User: The target is high-potential iron-sulfur protein from Pseudomonadota: MNRRHIILQTAGAVALALGGHHAASAAGVKLEESDPTAVSLGYREDTRKVDDKKYPKHAASQNCGGCQLFQGTPQAATAGCPLFAGKQVANGGWCSAWVKKA

The starting minibinder is: SEEERNMFTLFKKMLELRSKLGQLEENGGSERAKRLYRTALKILMHVFIDMYLPDKEREALRLERRKRKAKSYEEAIERLYEFYKFAKENA

The two are predicted to dock like this:
Amino acid sequence: MNRRHIILQTAGAVALALGGHHAASAAGVKLEESDPTAVSLGYREDTRKVDDKKYPKHAASQNCGGCQLFQGTPQAATAGCPLFAGKQVANGGWCSAWVKKA
Amino acid sequence: SEEERNMFTLFKKMLELRSKLGQLEENGGSERAKRLYRTALKILMHVFIDMYLPDKEREALRLERRKRKAKSYEEAIERLYEFYKFAKENA
Repeated sequence: MNRRHIILQTAGAVALALGGHHAASAAGVKLEESDPTAVSLGYREDTRKVDDKKYPKHAASQNCGGCQLFQGTPQAATAGCPLFAGKQVANGGWCSAWVKKA
Repeated sequence: SEEERNMFTLFKKMLELRSKLGQLEENGGSERAKRLYRTALKILMHVFIDMYLPDKEREALRLERRKRKAKSYEEAIERLYEFYKFAKENA
């Protein structure tokens, strides 16, 4: 049992529990819109489907690919997000915690 | 209610992020990872405040001492969560 592999950071994987692994940590798992945290933050896989009456600060130009918390290149189709334990959020998605990438 | 469940879900997530950040700071995690989790926690705290606290309480929070101490934000959120629960129980 060698936990010398507790690397990482944010690389879209938050499941760095030292416990083993494996595997596929949460980082490999797609975030579902039905996930309780996703529901509480209003996450949608497509920003254009967000209910603007419920989230008046939303604009369709905002998406996960342009979010400060997106753990991938701006062009990656999906990437991890720390708000969802590193689960993969869609580049074109959105949630109410969206913040423009600096 | 569903609103209370969503609020509690976000509160638990803030505690999880704080715990993860503490582990990174204590164990010498990378600067990038620490910065990511500090940012995530800060953002989620603002979302929680915006969603669940009345404007009056948000202003009191700012006036009191959330200003230069990041730990003050977390403490302030916990106090406002308790205030929200108290107000709901007595409404």

Reply: All structures and binding effects here are inferred by computation, not observed.

User: Binder Asn6 in helix 1 touches target Ser40, and binder Leu44 in helix 2 meets target Leu41 and Leu83. Would the N6H, L44F variant be predicted to bind less well than the starting baseline?

Reply: Yes, less well. His6 hydrogen-bonds to target Ser40 and reaches Val39, while Phe44 keeps both leucine partners. However, binder Thr9 loses target Ser40, and binder Lys13 loses target Leu83. Either larger side chain may disturb the fit.

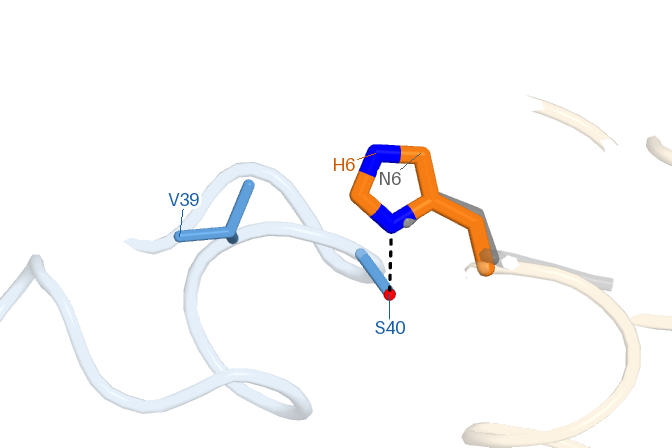
N6H beside target Val39 and Ser40, with the old side chain gray, the new one orange and target residues blue. Here and below, any dashes link polar atoms that lie close in one sampled model; the description keeps to bonds found in a majority of the models.

User: In helix 1, binder Thr9 touches target Pro36, Thr37 and Ser40, while binder Phe11 has no lasting contact. Tag the prediction for T9M with F11Y: better, worse or tie.

Reply: Better, so this becomes the baseline. Met9 touches target Pro36 and Ser40, Tyr11 stays off the interface, and binder Lys13 gains a hydrogen bond to the target's Leu83 backbone. That bond may help, but neither edit can be credited alone.

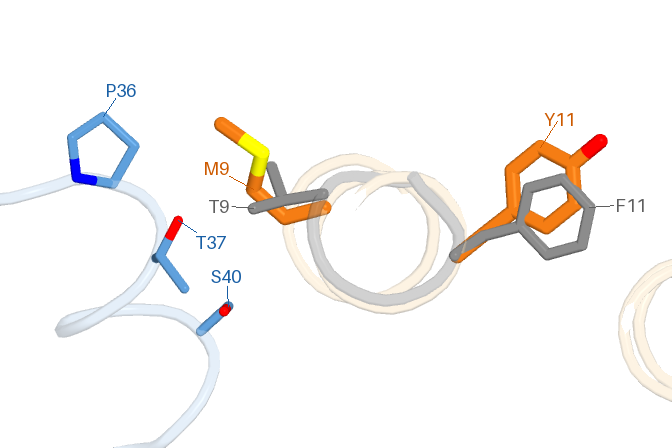
T9M and F11Y, shown with target Pro36, Thr37 and Ser40.

User: In helix 2, binder Ile43 rests against target Leu69, Ala97 and Val99, and binder Leu44 against target Leu41 and Leu83. Does I43L with L44F tend to improve or spoil predicted binding?

Reply: It spoils it badly. No reliable bound arrangement emerges, so the new contacts are unknown. Both edits preserve hydrophobicity, suggesting that this patch also selects for shape.

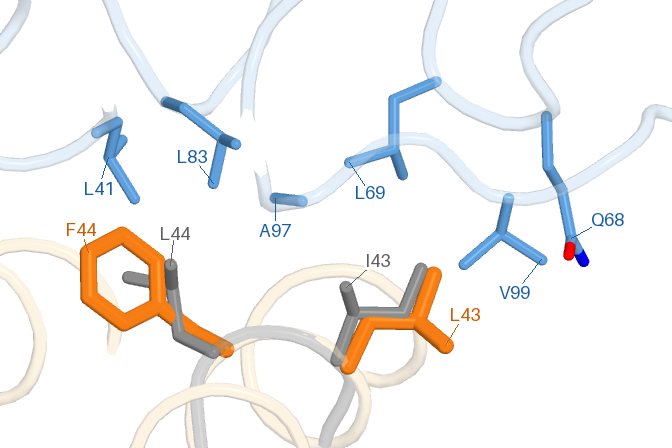
I43L and L44F overlaid on the baseline pose, near target Leu41, Leu69, Leu83, Ala97 and Val99.

User: Binder Leu10 in helix 1 lies against target Ser40 and Leu41. Would you expect L10F to help engagement?

Reply: No, it should hinder it. Phe10 keeps those partners, but binder Leu44 loses target Leu41, perhaps because the ring crowds their shared patch.

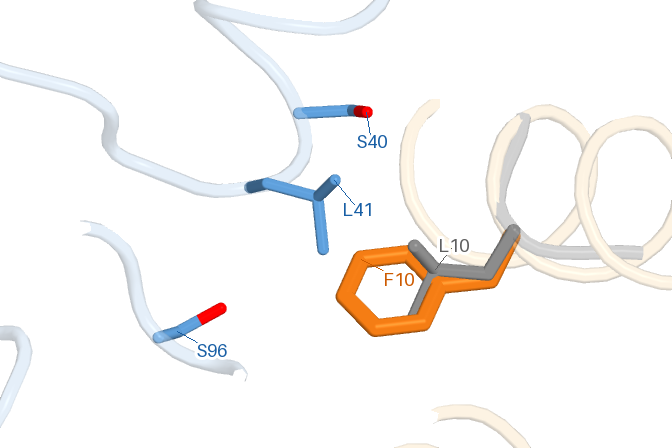
L10F near target Ser40, Leu41 and Ser96.

User: Binder Asn6 touches target Ser40. Choose a label for the predicted effect of N6Y: beneficial, detrimental or neutral.

Reply: Strongly detrimental. Tyr6 still touches target Ser40, and binder Thr39 gains target Leu69, so the contacts don't explain the drop. The ring may be too bulky here.

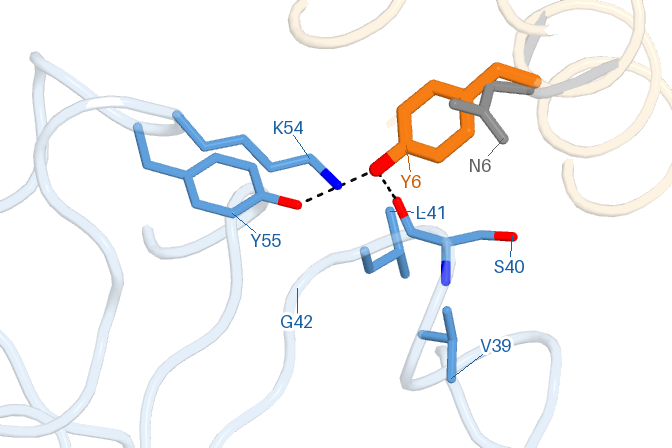
N6Y near target Val39, Ser40, Lys54 and Tyr55.

User: Binder Leu10 contacts target Ser40 and Leu41, while binder Met51 in helix 2 grazes target Ser40, Tyr55 and Ser96. Would L10A with M51D be predicted to bind less well than the baseline?

Reply: Yes, far less well. Ala10 loses steady contact, and Asp51 only brushes target Ser96. Binder Lys13 loses target Thr37, and binder Asp50 loses its salt bridge to target Lys57. Binder Thr39 gains target Leu69, and binder Tyr52 hydrogen-bonds to the target's Ser40 backbone, but lost hydrophobic contact and charge pairing probably outweigh these gains.

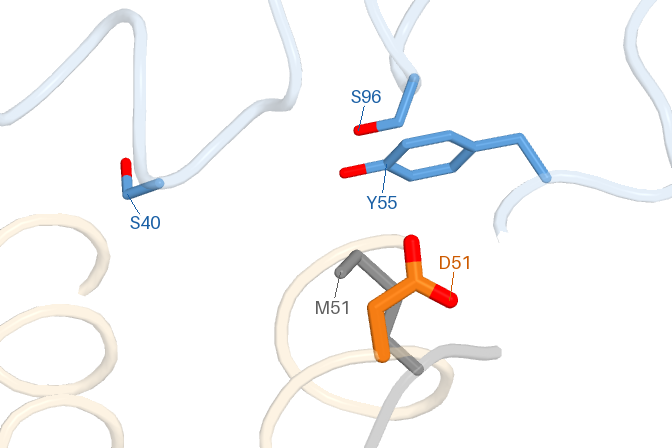
M51D near target Ser40, Tyr55 and Ser96.

User: Binder Lys67 in helix 3 has no stable target contact. Is K67F predicted to be better, worse or a tie?

Reply: Better, and it joins the baseline. Phe67 also lacks a target partner, but binder Asn6 gains a hydrogen bond to target Ser40, and binder Val47 reaches target Ser96. The effect may be indirect, through how the helices settle.

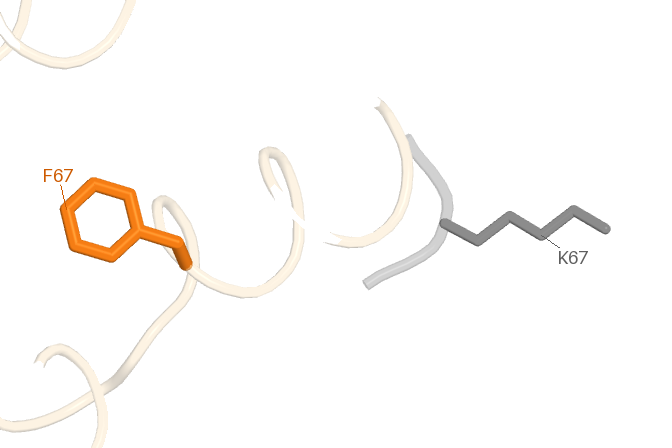
K67F, with no target residue close enough to draw.

User: Binder Leu10 touches target Ser40 and Leu41, and binder Leu44 touches target Leu41 and Leu83. Does L10F with L44I improve or spoil modelled binding?

Reply: It spoils it severely. Phe10 keeps only target Leu41, Ile44 keeps only target Leu83, and binder Asn6 loses its hydrogen bond. The original leucines seem to fit this surface more closely.

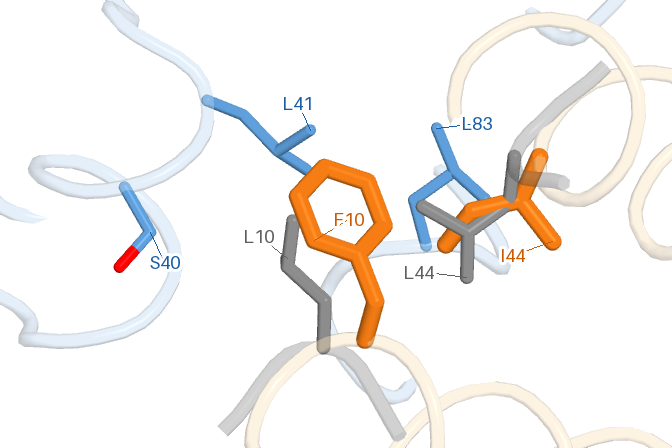
L10F and L44I near target Ser40, Leu41 and Leu83.

User: Binder Asn6 hydrogen-bonds to target Ser40. Would you expect N6D to help engagement?

Reply: No, predicted engagement seems unaffected, so Asn6 stays. Asp6 sits against target Ser40 and keeps the bond, suggesting that a small hydrogen-bond acceptor suffices.

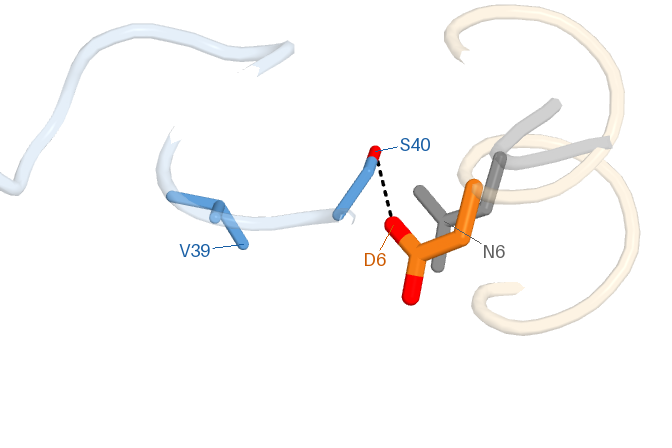
N6D beside target Val39 and Ser40.

User: In helix 1, binder Met9 touches target Pro36, while binder Lys13 lies against target Leu83 and hydrogen-bonds to its backbone. Is M9T with K13V predicted to be beneficial, detrimental or neutral?

Reply: Beneficial, and both enter the baseline. The binder repositions, with Thr9 meeting target Pro36 and Thr37, and Val13 meeting target Thr37 and Leu83. Compact, branched side chains may fit well enough to offset the lost bond, though their separate effects are unknown.

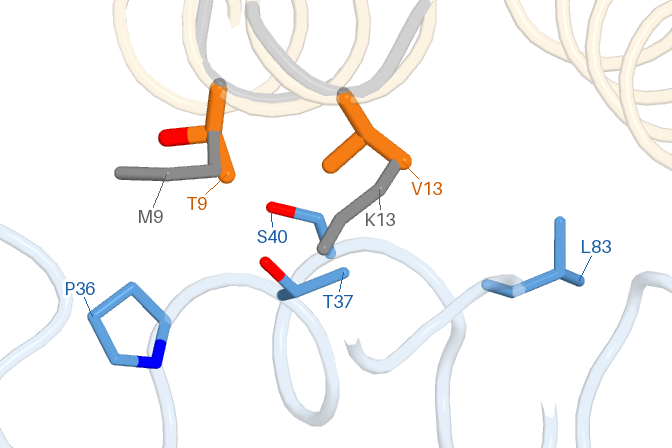
M9T and K13V near target Pro36, Thr37, Ser40 and Leu83.

User: Binder Gln23 in helix 1 has no steady partner, and binder Ile43 touches target Leu69, Ala97 and Val99. Would Q23E with I43V weaken predicted binding?

Reply: No, it is about the same, and the baseline stands. Glu23 remains off the interface, and Val43 loses target Leu69. As the pose shifts, binder Leu36 and Thr39 pick up that leucine and binder Tyr37 reaches target Pro82, possibly compensating.

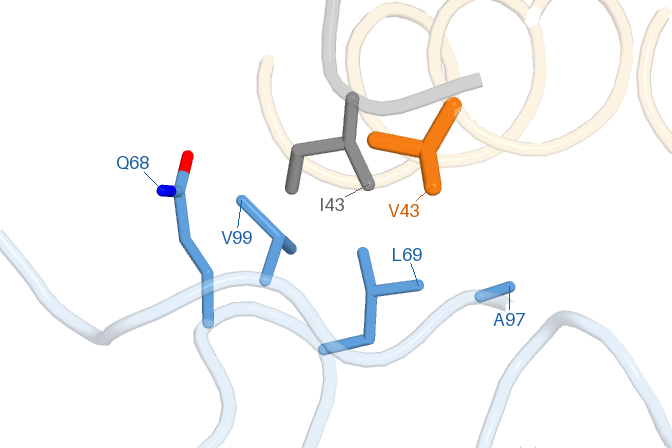
I43V near target Gln68, Leu69, Ala97 and Val99.

User: Binder Asp50 in helix 2 forms a salt bridge with target Lys57, while binder Tyr73 in helix 4 lacks lasting contact. Tag the prediction for D50Y with Y73N: better, worse or tie.

Reply: Tie, so neither is kept. The binder moves, Tyr50 leans on target Lys57, and Asn73 finds no steady partner. Contact between ring and lysine may replace the charge pairing.

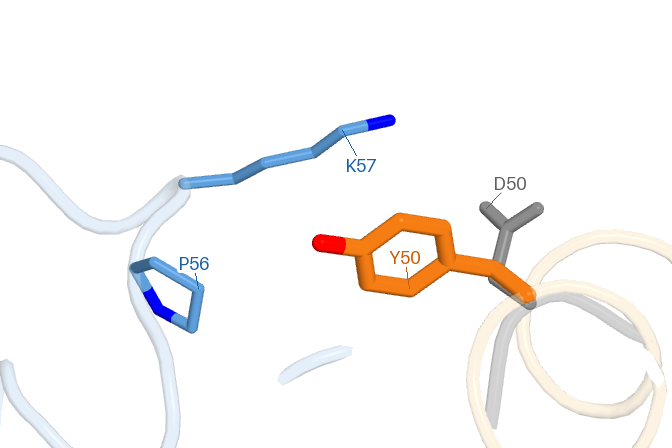
D50Y beside target Pro56 and Lys57.

User: Binder Lys12 in helix 1 makes no consistent target contact. Does K12L tend to improve or spoil computed binding?

Reply: It seems to do neither, and Lys12 stays. Leu12 gains no stable contact, which probably explains the tie.

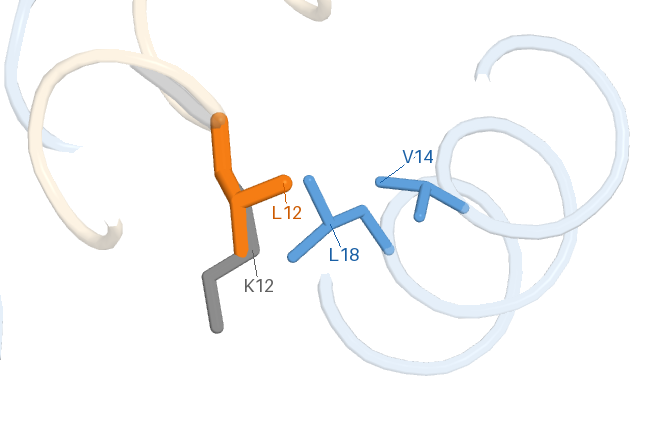
K12L, shown with target Val14 and Leu18.

User: Binder Ala40 in helix 2 nestles against target Leu69 and Pro82. Would you expect A40E to help engagement?

Reply: No, it should hinder it greatly. Glu40 keeps only target Pro82, and the pose changes. Binder Val13 loses target Thr37 and Leu83, and binder Leu17 loses target Pro82. A long, charged side chain probably cannot fit this snug, nonpolar spot.

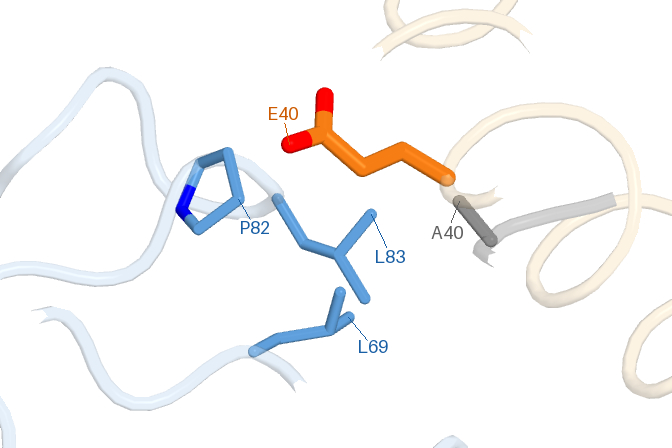
A40E near target Leu69, Pro82 and Leu83.

User: Binder Leu15 in helix 1 has no regular target partner. Would L15I be predicted to bind less well than the baseline?

Reply: No, about as well, and Leu15 stays. Ile15 is also off the interface. Binder Val13 loses target Leu83, apparently at little cost.

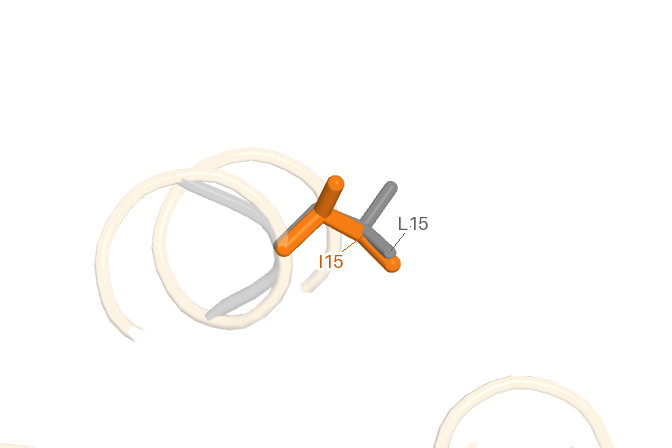
L15I, with no target residue near enough to show.

User: Binder Tyr73 has no persistent target contact. Is Y73H predicted to be better, worse or a tie?

Reply: A tie, leaving the baseline unchanged. His73 makes no steady contact either, which may explain the tolerance, although the pose shifts and binder Leu44 loses target Leu41.

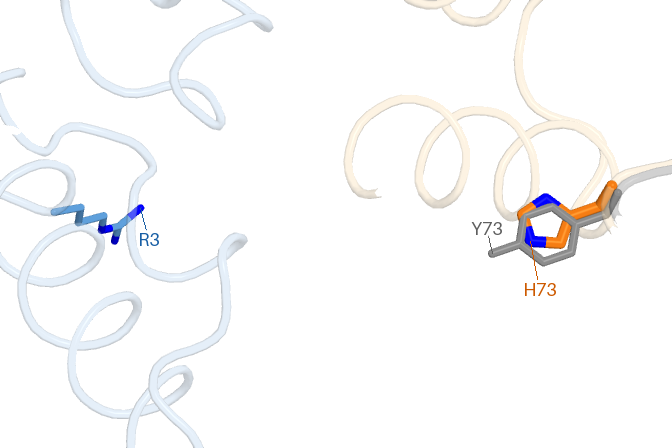
Y73H, shown with target Arg3.

User: Binder Ile77 in helix 4 lacks a stable target partner. Label the predicted effect of I77L: beneficial, detrimental or neutral.

Reply: Neutral, so it is not kept. Binder Leu77, Glu78 and Glu82 now touch target Ala11, Ile7 and Arg3, respectively. Contacts with this N-terminal stretch seem to add little.

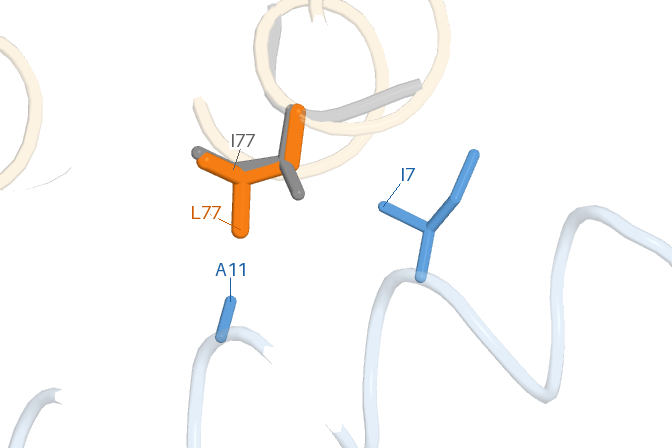
I77L near target Ile7 and Ala11.

User: Which design is best overall?

Reply: The design carrying F11Y, K13V and K67F, with Thr9 restored, is predicted to bind far better than the start: SEEERNMFTLYKVMLELRSKLGQLEENGGSERAKRLYRTALKILMHVFIDMYLPDKEREALRLERRFRKAKSYEEAIERLYEFYKFAKENA

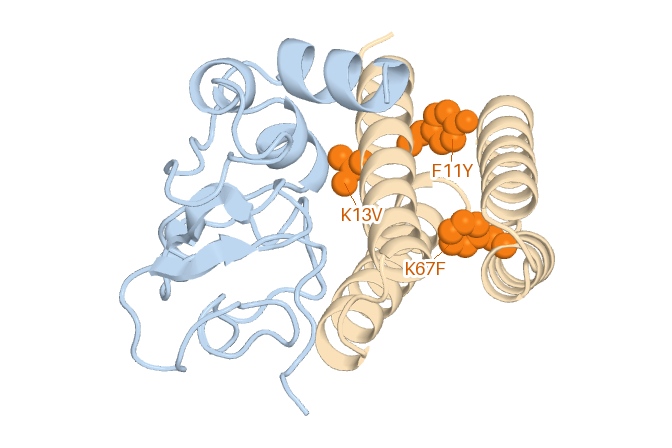
The final complex, with the target pale blue, the binder pale orange and side chains that differ from the start as orange spheres.

User: What does this target want from a binder?

Reply: The predictions favor a closely fitting, largely hydrophobic face on helices 1 and 2. On helix 1, that means Asn or Asp at position 6 to hydrogen-bond with target Ser40, and leucine at 10 against target Ser40 and Leu41. Compact binder Thr9 and Val13 together cover target Pro36, Thr37 and Leu83, while binder Leu17 meets target Pro82.

On helix 2, they favor alanine at 40 against target Leu69 and Pro82, isoleucine or possibly valine at 43 against target Ala97 and Val99, and leucine at 44 across target Leu41 and Leu83. Binder Leu36, Thr39 and Val47 extend this face, and position 50 appears to accept Asp or Tyr beside target Lys57. Away from the interface, binder Phe67 is favored.

The predictions argue against bulky rings at binder positions 6 and 10 and glutamate at 40. They also disfavor variants containing L10A, M51D, I43L, L44F or L44I, although each of those appears only alongside another edit.